Client: Which surface of the target, speriolin from Neognathae, does this 67-residue minibinder cover?

Target: MDNGVNPYMGVQGYRAGTRNPTWRELVGEVAFQLDRRILASVFPDHERLYGYTVNNIPERIMALALEAAPGSPSERRSLGAVQRYLSVMRRLQSRGYRRSVHPALSEALVNTCGVLASPGGRGLNLNLSPGCLRRALAETLPGAALADALVLLECLEEMAREDGHPLFCW

Starting binder: SIEDLFEGFDSAKSIKRLFSKISSDERDRLFESFLLFFIDEYRDGGSNKEQYIRLFSIIMEIYLEAN

The two are predicted to dock like this:
């Protein structure tokens, strides 16, 4: 049992967004947004990614390919996902992303820190400048984890620059 | 054969050495050939889909480590 459970898990009726987010929730959101961006880049035509994680992308791609009918559109889509996954991983690896470290770190951060409540489109009136997010990481994380968490933020900034969307999308 | 790749420590080292000796474009083509080969092997009578999924995942990790 990891200790990454959101302290609000199991509290029925607690309303997300009735309070200002903590810096801890911002840290978790960086990790969550990165992982969702990676998954969306690899699987752009999928409407449901339940159970998909960055760690299991290779397994998901192969399972889809093996279950598809020969020559079907589904088989062709899974072969395309291979190329998109390799492309995004090479791009993130150039920013210091490591498959042996960062997928697990992202999951741990989401589990221990929680994420932002969905704010209904107007967003939080938070300054989400690069300096603000770097400070949130530094104030929340011990030095051993901070360097790797900064890699996650660098990667999220790279994904946002490439796709043209804000750092946090809801 | 597939089970040898799946279980073999020496097989993984051999694949890693091969990937390190060829160009990035050659690695991409070789990796796609592995994928298509595994799909064909499974369809020709493979009975354990999970072995192919696991082997593909291992080779993909080796590929990414080589880059």
């Amino acid at each position: 049992m990891d200790n990454g459970v959101n302290p609000y898990m199991g509290v029925q009726g607690y309303r997300a967004g009735t309070r200002n987010p903590t810096w801890r929730e911002l840290v978790g959101e960086v990790a969550f947004q990165l992982d969702r961006r990676i998954l969306a880049s690899v699987f752009p035509d999928h409407e449901r990614l339940y159970g998909y994680t960055v760690n299991n992308i290779p397994e998901r791609i192969m399972a889809l390919a093996l279950e598809a009918a020969p020559g079907s559109p589904s088989e062709r889509r899974s072969l395309g996902a291979v190329q998109r996954y390799l492309s995004v991983m090479r791009r993130l690896q150039s920013r210091g992303y490591r498959r042996s470290v960062h997928p697990a770190l992202s999951e741990a951060l989401v589990n221990t820190c929680g994420v932002l409540a969905s704010p209904g489109g107007r967003g939080l009136n938070l300054n989400l400048s690069p300096g603000c997010l770097r400070r949130a990481l530094a104030e929340t994380l011990p030095g051993a984890a901070l360097a790797d968490a900064l890699v996650l933020l660098e990667c999220l900034e790279e994904m946002a620059r490439e796709d043209g969307h804000p750092l946090f999308c809801w | 054969s597939i089970e040898d790749l799946f279980e073999g420590f020496d097989s993984a080292k051999s694949i890693k050495r091969l990937f390190s000796k060829i160009s990035s474009d050659e690695r991409d083509r070789l990796f796609e050939s592995f994928l298509l080969f595994f799909i064909d092997e499974y369809r020709d009578g493979g009975s354990n889909k999970e072995q192919y999924i696991r082997l593909f995942s291992i080779i993909m990790e080796i590929y990414l480590e080589a880059n």

Consultant: A mostly helical patch, where the target's nonpolar Met62, Leu66, Leu79, Tyr85 and Leu86 are bordered by charged Glu67, Glu75, Arg90 and Arg99. The binder covers it with helices 3 and 4. All structures and outcomes here are model predictions, untested by experiment.

Client: How does the binder fare with K49F, E61H and Y63W in helix 4?

Consultant: Originally, Lys49 touches target Leu66 and pairs with Glu67, Glu61 pairs with target Arg99, and Tyr63 meets target Leu86 and hydrogen-bonds to Arg90. Predicted affinity is lower than for the starting design, which remains the baseline. The mutant cannot be placed reliably, so blaming lost salt bridges is only a guess.

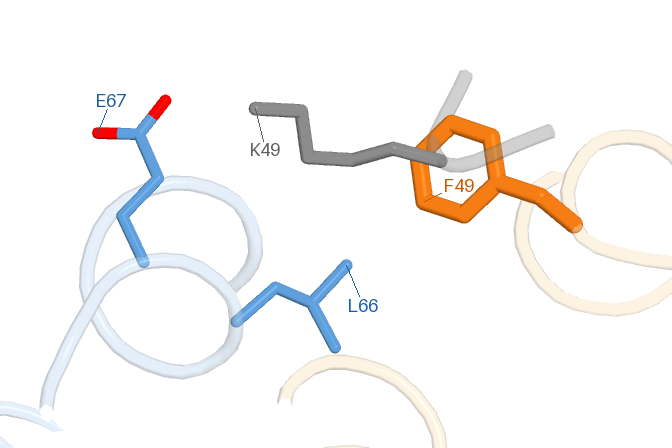
K49F overlaid on the baseline pose near target Leu66 and Glu67, with the old side chain gray, the new one orange and target residues blue. Dashes in these pictures mark polar contacts in a single prediction; a bond that most other predictions lack is treated as absent in the text.

Client: What about I53W, F56L and Y63F on the same helix?

Consultant: Ile53 lies against target Glu59, Met62, Ala63 and Leu66, Phe56 against target Met62, and Tyr63 against target Leu86 and Arg90. This mutant comes out behind in the prediction. Its binding geometry is uncertain; tryptophan may crowd the isoleucine's site, but no mutation is isolated.

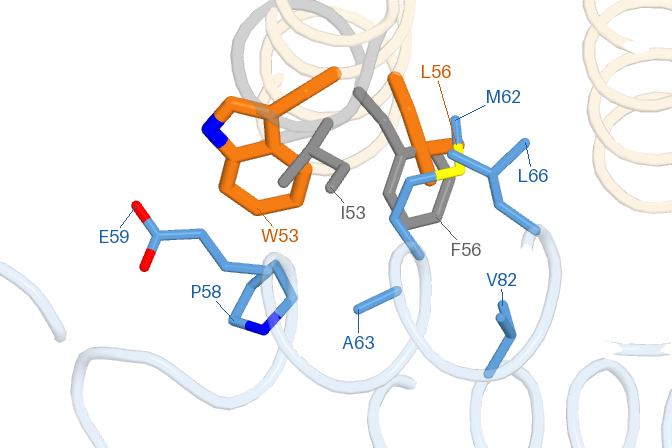
I53W and F56L with target Glu59, Met62, Ala63 and Leu66.

Client: And F31L, E32I and I39L in helix 3?

Consultant: Phe31 rests on target Leu86, Glu32 hydrogen-bonds to target Gln83, and Ile39 touches target Ala65 and Leu66. Computed binding goes up, and all three mutations enter the baseline. Both leucines keep their predecessors' partners, while Ile32 trades the hydrogen bond for contact with target Val82. Extra nonpolar packing may help, though the credit belongs to the set.

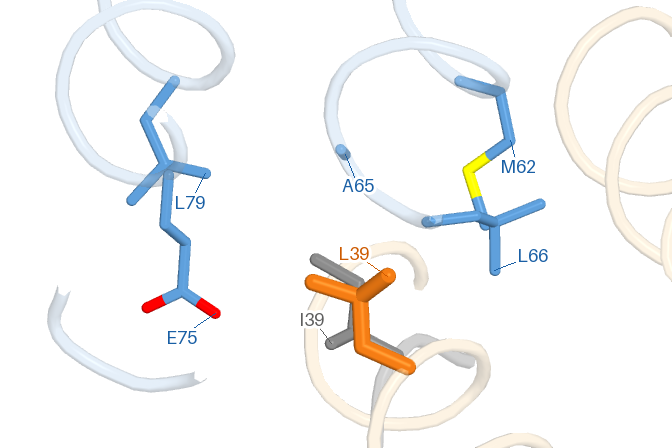
I39L among target Met62, Ala65, Leu66, Glu75 and Leu79.

Client: What does K49V do alone?

Consultant: Lys49 of helix 4 lies along target Leu66 and forms a salt bridge with Glu67. The mutation is computed to be unfavorable and is dropped. Valine still reaches Leu66 but has no charge, which suggests that the salt bridge contributes in this baseline.

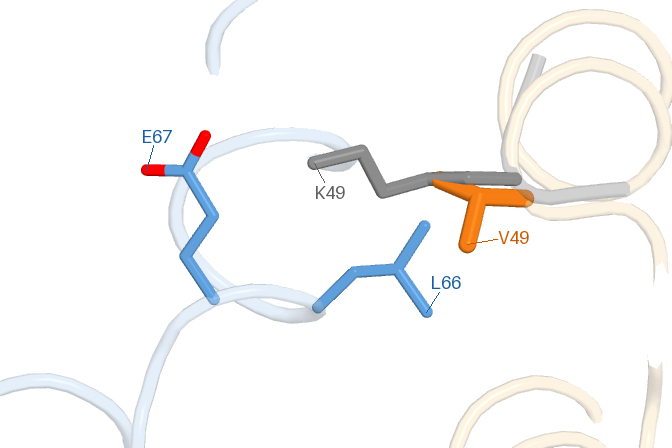
K49V beside target Leu66 and Glu67.

Client: How do S24G, F38Y and M60S work together?

Consultant: In helix 3, Ser24 and Phe38 only graze target Arg90 and Met62, respectively; in helix 4, Met60 covers target Pro58 and Tyr85. Predicted affinity is far lower, so the baseline stands. Gly24 and Tyr38 have no lasting partners, and Ser60 merely brushes target Tyr85, Leu86 and Arg99. Helix 3 loses other packing as helix 4 gains some, so the binder may shift, perhaps because serine cannot fill the methionine's space.

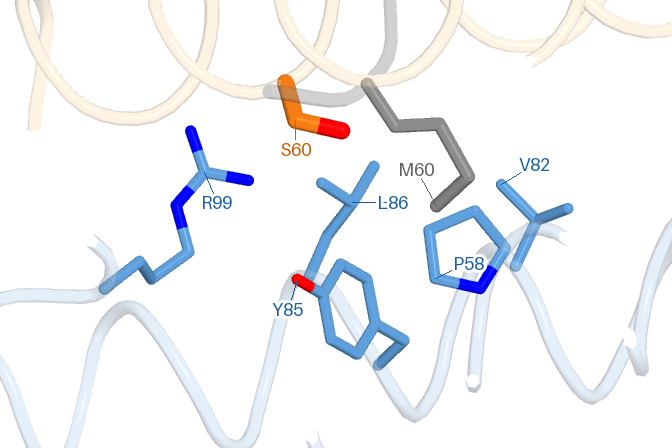
M60S with target Pro58, Tyr85, Leu86 and Arg99.

Client: What happens with F34L, Y52V and L64D?

Consultant: Phe34 in helix 3 has no stable hold on the target. In helix 4, Tyr52 touches target Leu66, and Leu64 sits against target Tyr85, Met89 and Arg99. The mutant is inferior by the score and is set aside. Val52 reaches target Met62 and Leu66, while Asp64 takes over the salt bridge to Arg99 from binder Glu61. That swap probably fails to repay the lost nonpolar packing.

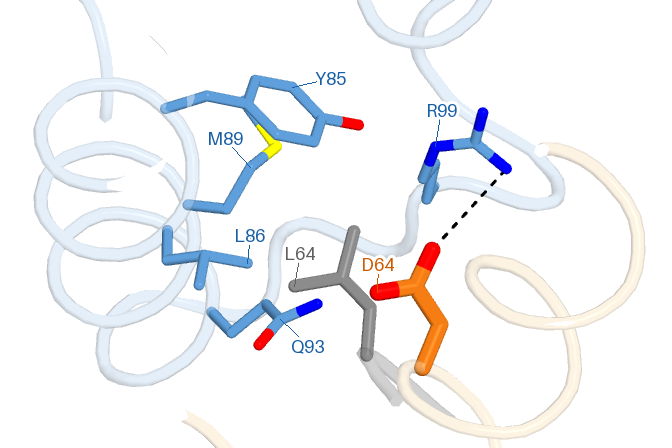
L64D facing target Tyr85, Met89 and Arg99.

Client: And the combination of I32L, L39F and K49N?

Consultant: On helix 3, Ile32 meets target Val82, and Leu39 target Ala65 and Leu66; Lys49 on helix 4 engages target Leu66 and Glu67. Computed binding goes down sharply, and none is kept. No dependable arrangement emerges, leaving crowding by phenylalanine and loss of the lysine's charge as conjectures.

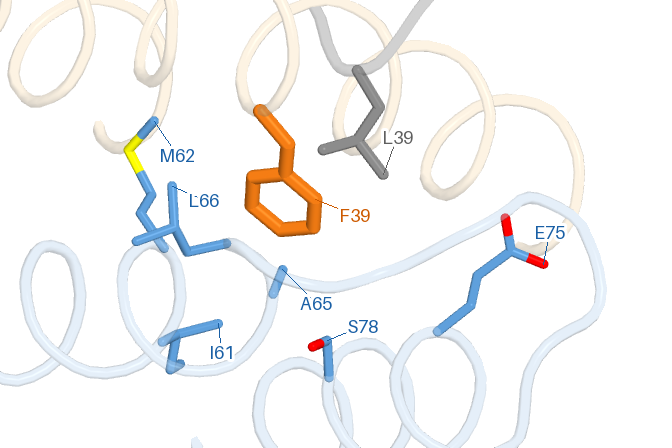
L39F near target Met62, Ala65, Leu66 and Glu75.

Client: What do R43Y, Y52F and I53Y give?

Consultant: Arg43 in helix 3 hydrogen-bonds to the target's Ala68 backbone, leans on Pro70 and pairs with Glu75. In helix 4, Tyr52 touches target Leu66, and Ile53 target Glu59, Met62, Ala63 and Leu66. The mutant comes out far behind the baseline in the prediction. Its contacts are unresolved, though tyrosine cannot reproduce arginine's salt bridge and may be too bulky in place of isoleucine.

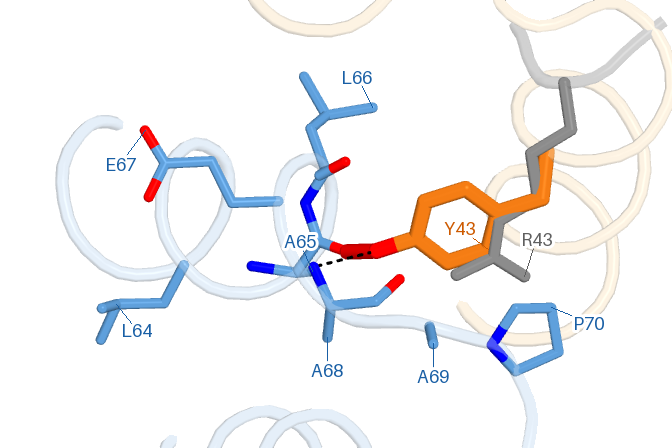
R43Y alongside target Ala68, Ala69 and Pro70.

Client: How about F56L, Y63W and L64Y in helix 4?

Consultant: Phe56 contacts target Met62 and Val82, Tyr63 target Leu86 and Arg90, and Leu64 target Tyr85, Met89 and Arg99. The set is computed to be strongly unfavorable and is discarded. Larger neighboring rings might fit poorly, but there is no trustworthy complex to show it.

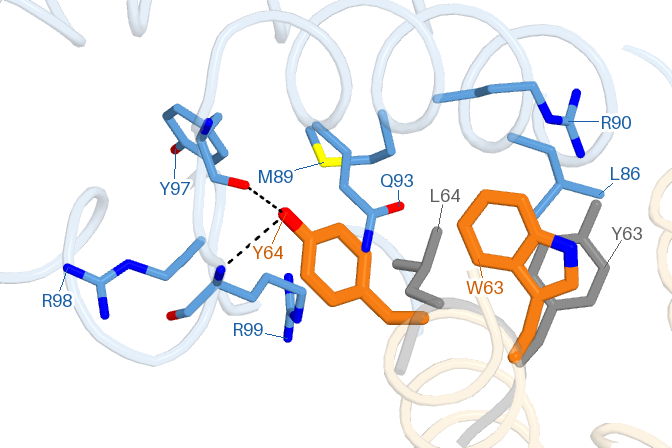
L64Y and Y63W with target Leu86, Met89, Arg90 and Arg99.

Client: What does L35F do alone?

Consultant: Leu35 in helix 3 touches target Met62 and Leu79. Predicted affinity is much higher, and this mutant becomes the baseline. Phe35 keeps those partners and adds target Ile61, Ala65, Ser78 and Val82, so the broad ring appears to fill a largely nonpolar pocket that leucine only partly occupies. Elsewhere, binder Leu39 gains target Glu75 and binder Phe56 gains target Pro58, while binder Ile32 leaves Val82.

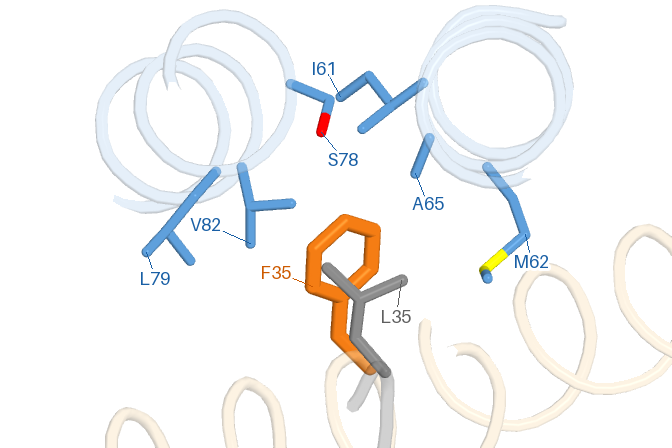
L35F among target Ile61, Met62, Ala65, Ser78, Leu79 and Val82.

Client: And S47M?

Consultant: Ser47 sits in a binder loop, without persistent target contact. Computed binding goes down steeply, so serine stays. Met47 finds no partner either, but binder Phe35 loses target Ile61 and Met62, and other packing around Met62 rearranges. The loop may influence how the helices sit; local contacts do not explain the result.

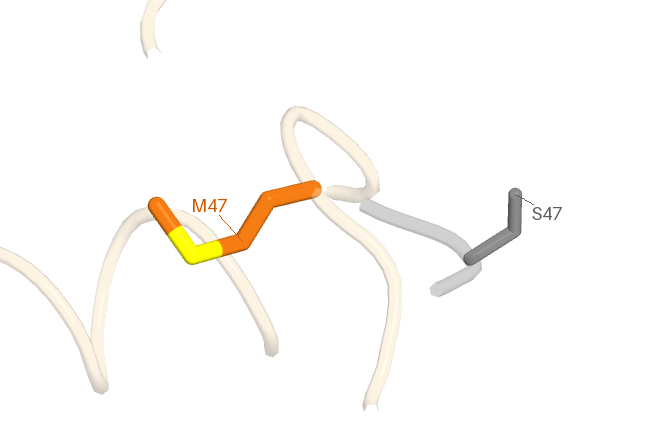
S47M with the old binder overlaid on the new pose and no target residue near enough to draw.

Client: What about N67Q at the binder's C-terminus?

Consultant: Asn67 only skims target Gln93. Predicted affinity is essentially unchanged, and the baseline keeps asparagine. Gln67 lightly touches target Arg90 and Gln93, probably too peripheral a contact for the extra length to matter.

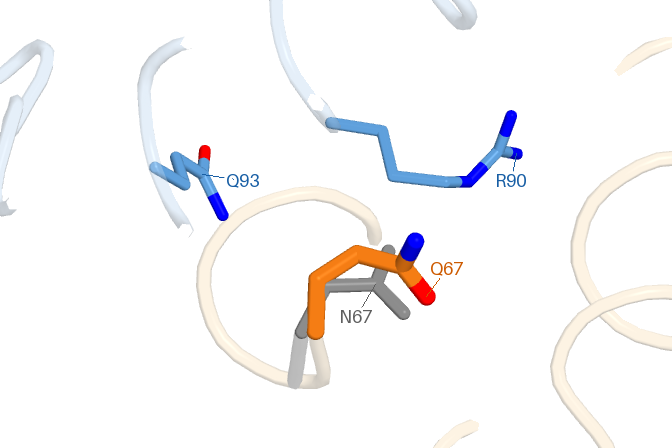
N67Q near target Arg90 and Gln93.

Client: How does the mutant with F35Q, I53L and S57N compare?

Consultant: Phe35 occupies its pocket by target Met62 and Leu79. On helix 4, Ile53 spans target Glu59, Met62, Ala63 and Leu66, and Ser57 hydrogen-bonds to target Glu59. By the score, the mutant is far inferior to the baseline. Gln35 retains only target Leu79 and Val82, Leu53 moves toward target Pro58, and Asn57 bonds to target Arg99. Binder Asp28 also loses its salt bridge to target Arg90. A polar amide probably suits the pocket poorly, though the other mutations may contribute.

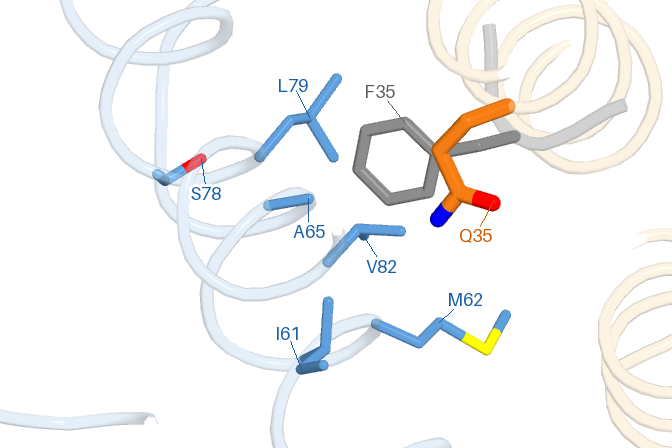
F35Q with target Ile61, Met62, Ala65, Ser78, Leu79 and Val82.

Client: And F35I by itself?

Consultant: The Phe35 ring contacts target Ile61, Met62, Ala65, Ser78, Leu79 and Val82. With isoleucine, predicted affinity is much lower, so phenylalanine remains. Ile35 holds only Val82. Considering leucine too, nonpolar character alone seems insufficient: the pocket apparently rewards the ring's reach and shape.

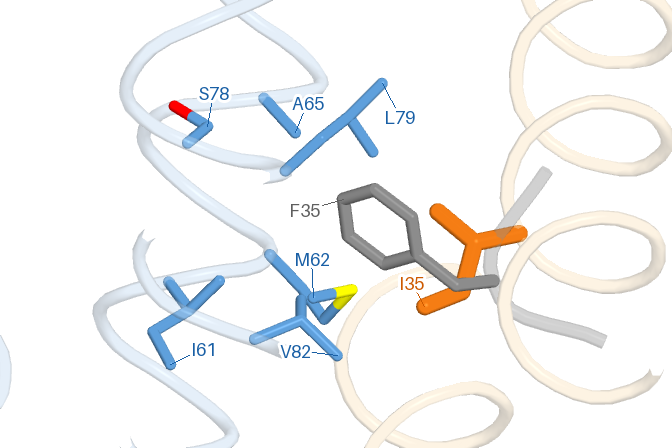
F35I among target Ile61, Met62, Ala65, Ser78, Leu79 and Val82.

Client: What is the effect of E61D?

Consultant: Binder Glu61 in helix 4 forms a salt bridge with target Arg99. The mutant comes out about level in the prediction and is not adopted. Asp61 preserves the bridge, although binder Leu64 slips off target Tyr85. Charge seems to matter more than length here.

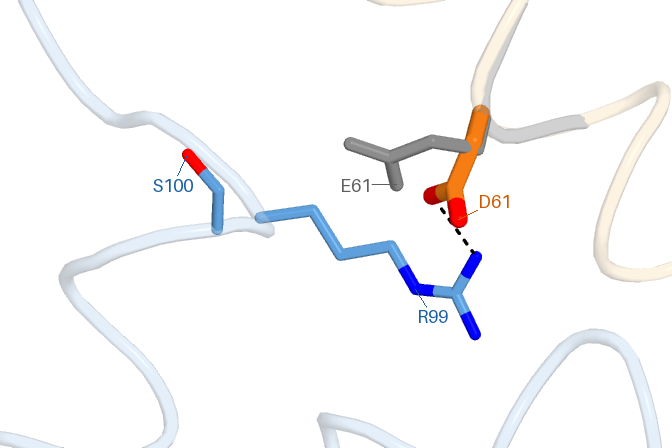
E61D beside target Arg99 and Ser100.

Client: What about I2K, L36F and L64M?

Consultant: Neither Ile2 in helix 1 nor Leu36 in helix 3 consistently touches the target in this baseline. Binder Leu64 lies against target Tyr85, Met89 and Arg99, with a backbone hydrogen bond to Gln93. Computed binding hardly moves, leaving the baseline in place. Lys2 stays unengaged, Phe36 reaches target Leu79, and Met64 keeps the leucine's packing partners. Small contact losses along helix 3 may offset any gain.

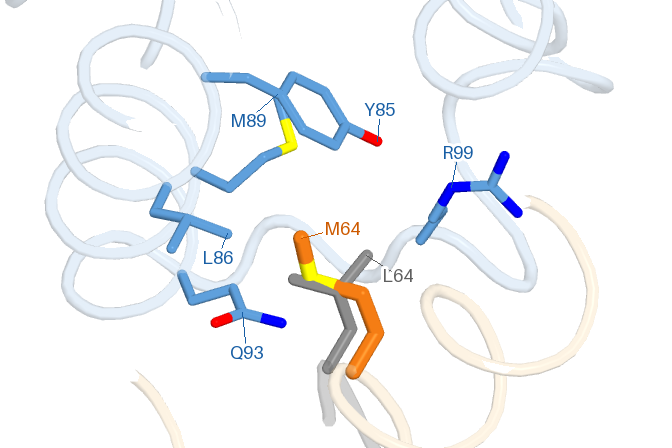
L64M with target Tyr85, Met89, Gln93 and Arg99.

Client: And E41L, Y52V and E61D?

Consultant: Glu41 in helix 3 lacks a regular target partner; in helix 4, Tyr52 just brushes target Met62 and Leu66, and Glu61 pairs with target Arg99. The set is computed to be roughly neutral and is not carried forward. Leu41 remains free, Val52 settles against Met62 and Leu66, and Asp61 keeps the bridge, apparently leaving the main interactions intact.

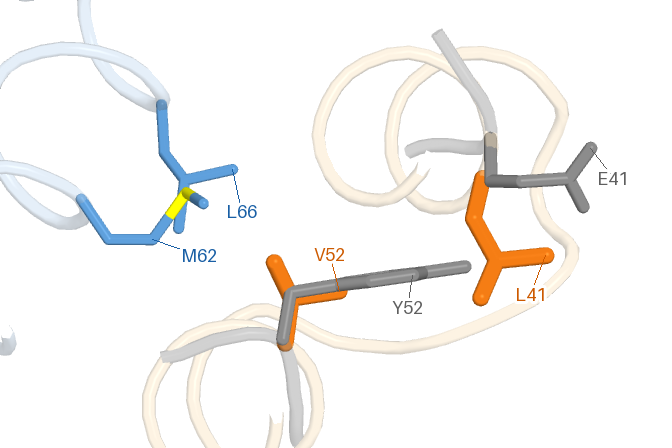
Y52V and E41L with target Met62 and Leu66.

Client: How do R43I, E61Y and L64S fare?

Consultant: Arg43 on helix 3 engages target Ala68, Pro70 and Glu75. On helix 4, Glu61 pairs with target Arg99, and Leu64 meets target Tyr85, Met89, Gln93 and Arg99. This mutant comes out far behind in the prediction. Its placement is too uncertain to assign contacts, but removing charged partners and a nonpolar anchor together is a plausible cause.

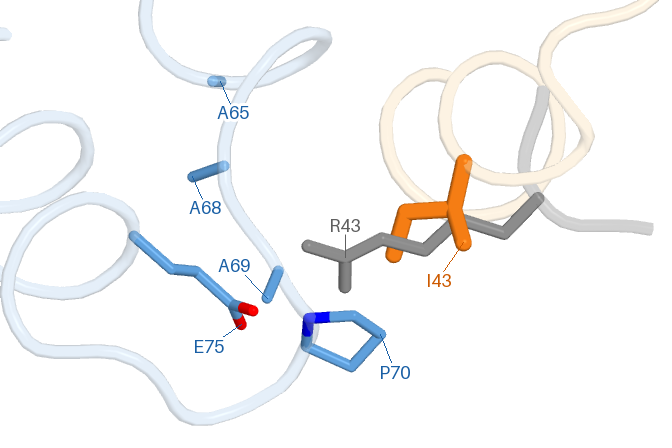
R43I overlaid on the baseline pose near target Ala68, Pro70 and Glu75.

Client: Which design is best overall?

Consultant: The baseline carrying F31L, E32I, L35F and I39L, whose predicted affinity is far higher than the starting design's and whose interface is modelled with confidence.

Final binder: SIEDLFEGFDSAKSIKRLFSKISSDERDRLLISFFLFFLDEYRDGGSNKEQYIRLFSIIMEIYLEAN

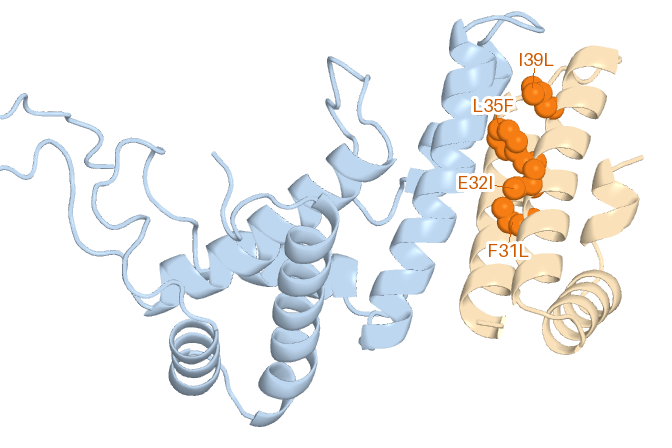
The whole final complex, with the target pale blue, the binder pale orange and side chains differing from the start as orange spheres.

Client: What does this target want from a binder?

Consultant: The predictions most clearly favor phenylalanine at binder position 35, between target Met62, Leu79 and Val82, over leucine or isoleucine. Around it they favor nonpolar packing: Leu31 on target Leu86, Leu39 and Ile53 by target Leu66, Phe56 and Met60 by target Pro58, and leucine or perhaps methionine at 64 against target Tyr85 and Met89. Support for these comes from combined mutations, so it is less certain.

At the rim, the favored design sets Asp28 against target Arg90, Arg43 against target Glu75, and either acidic residue at 61 against target Arg99. Lysine is preferred to valine at 49, although its salt bridge is absent from the final model. The predictions argue against methionine at loop position 47 and, more tentatively, against polar side chains at 35, 60 or 64 and bulky rings at 39 or 53.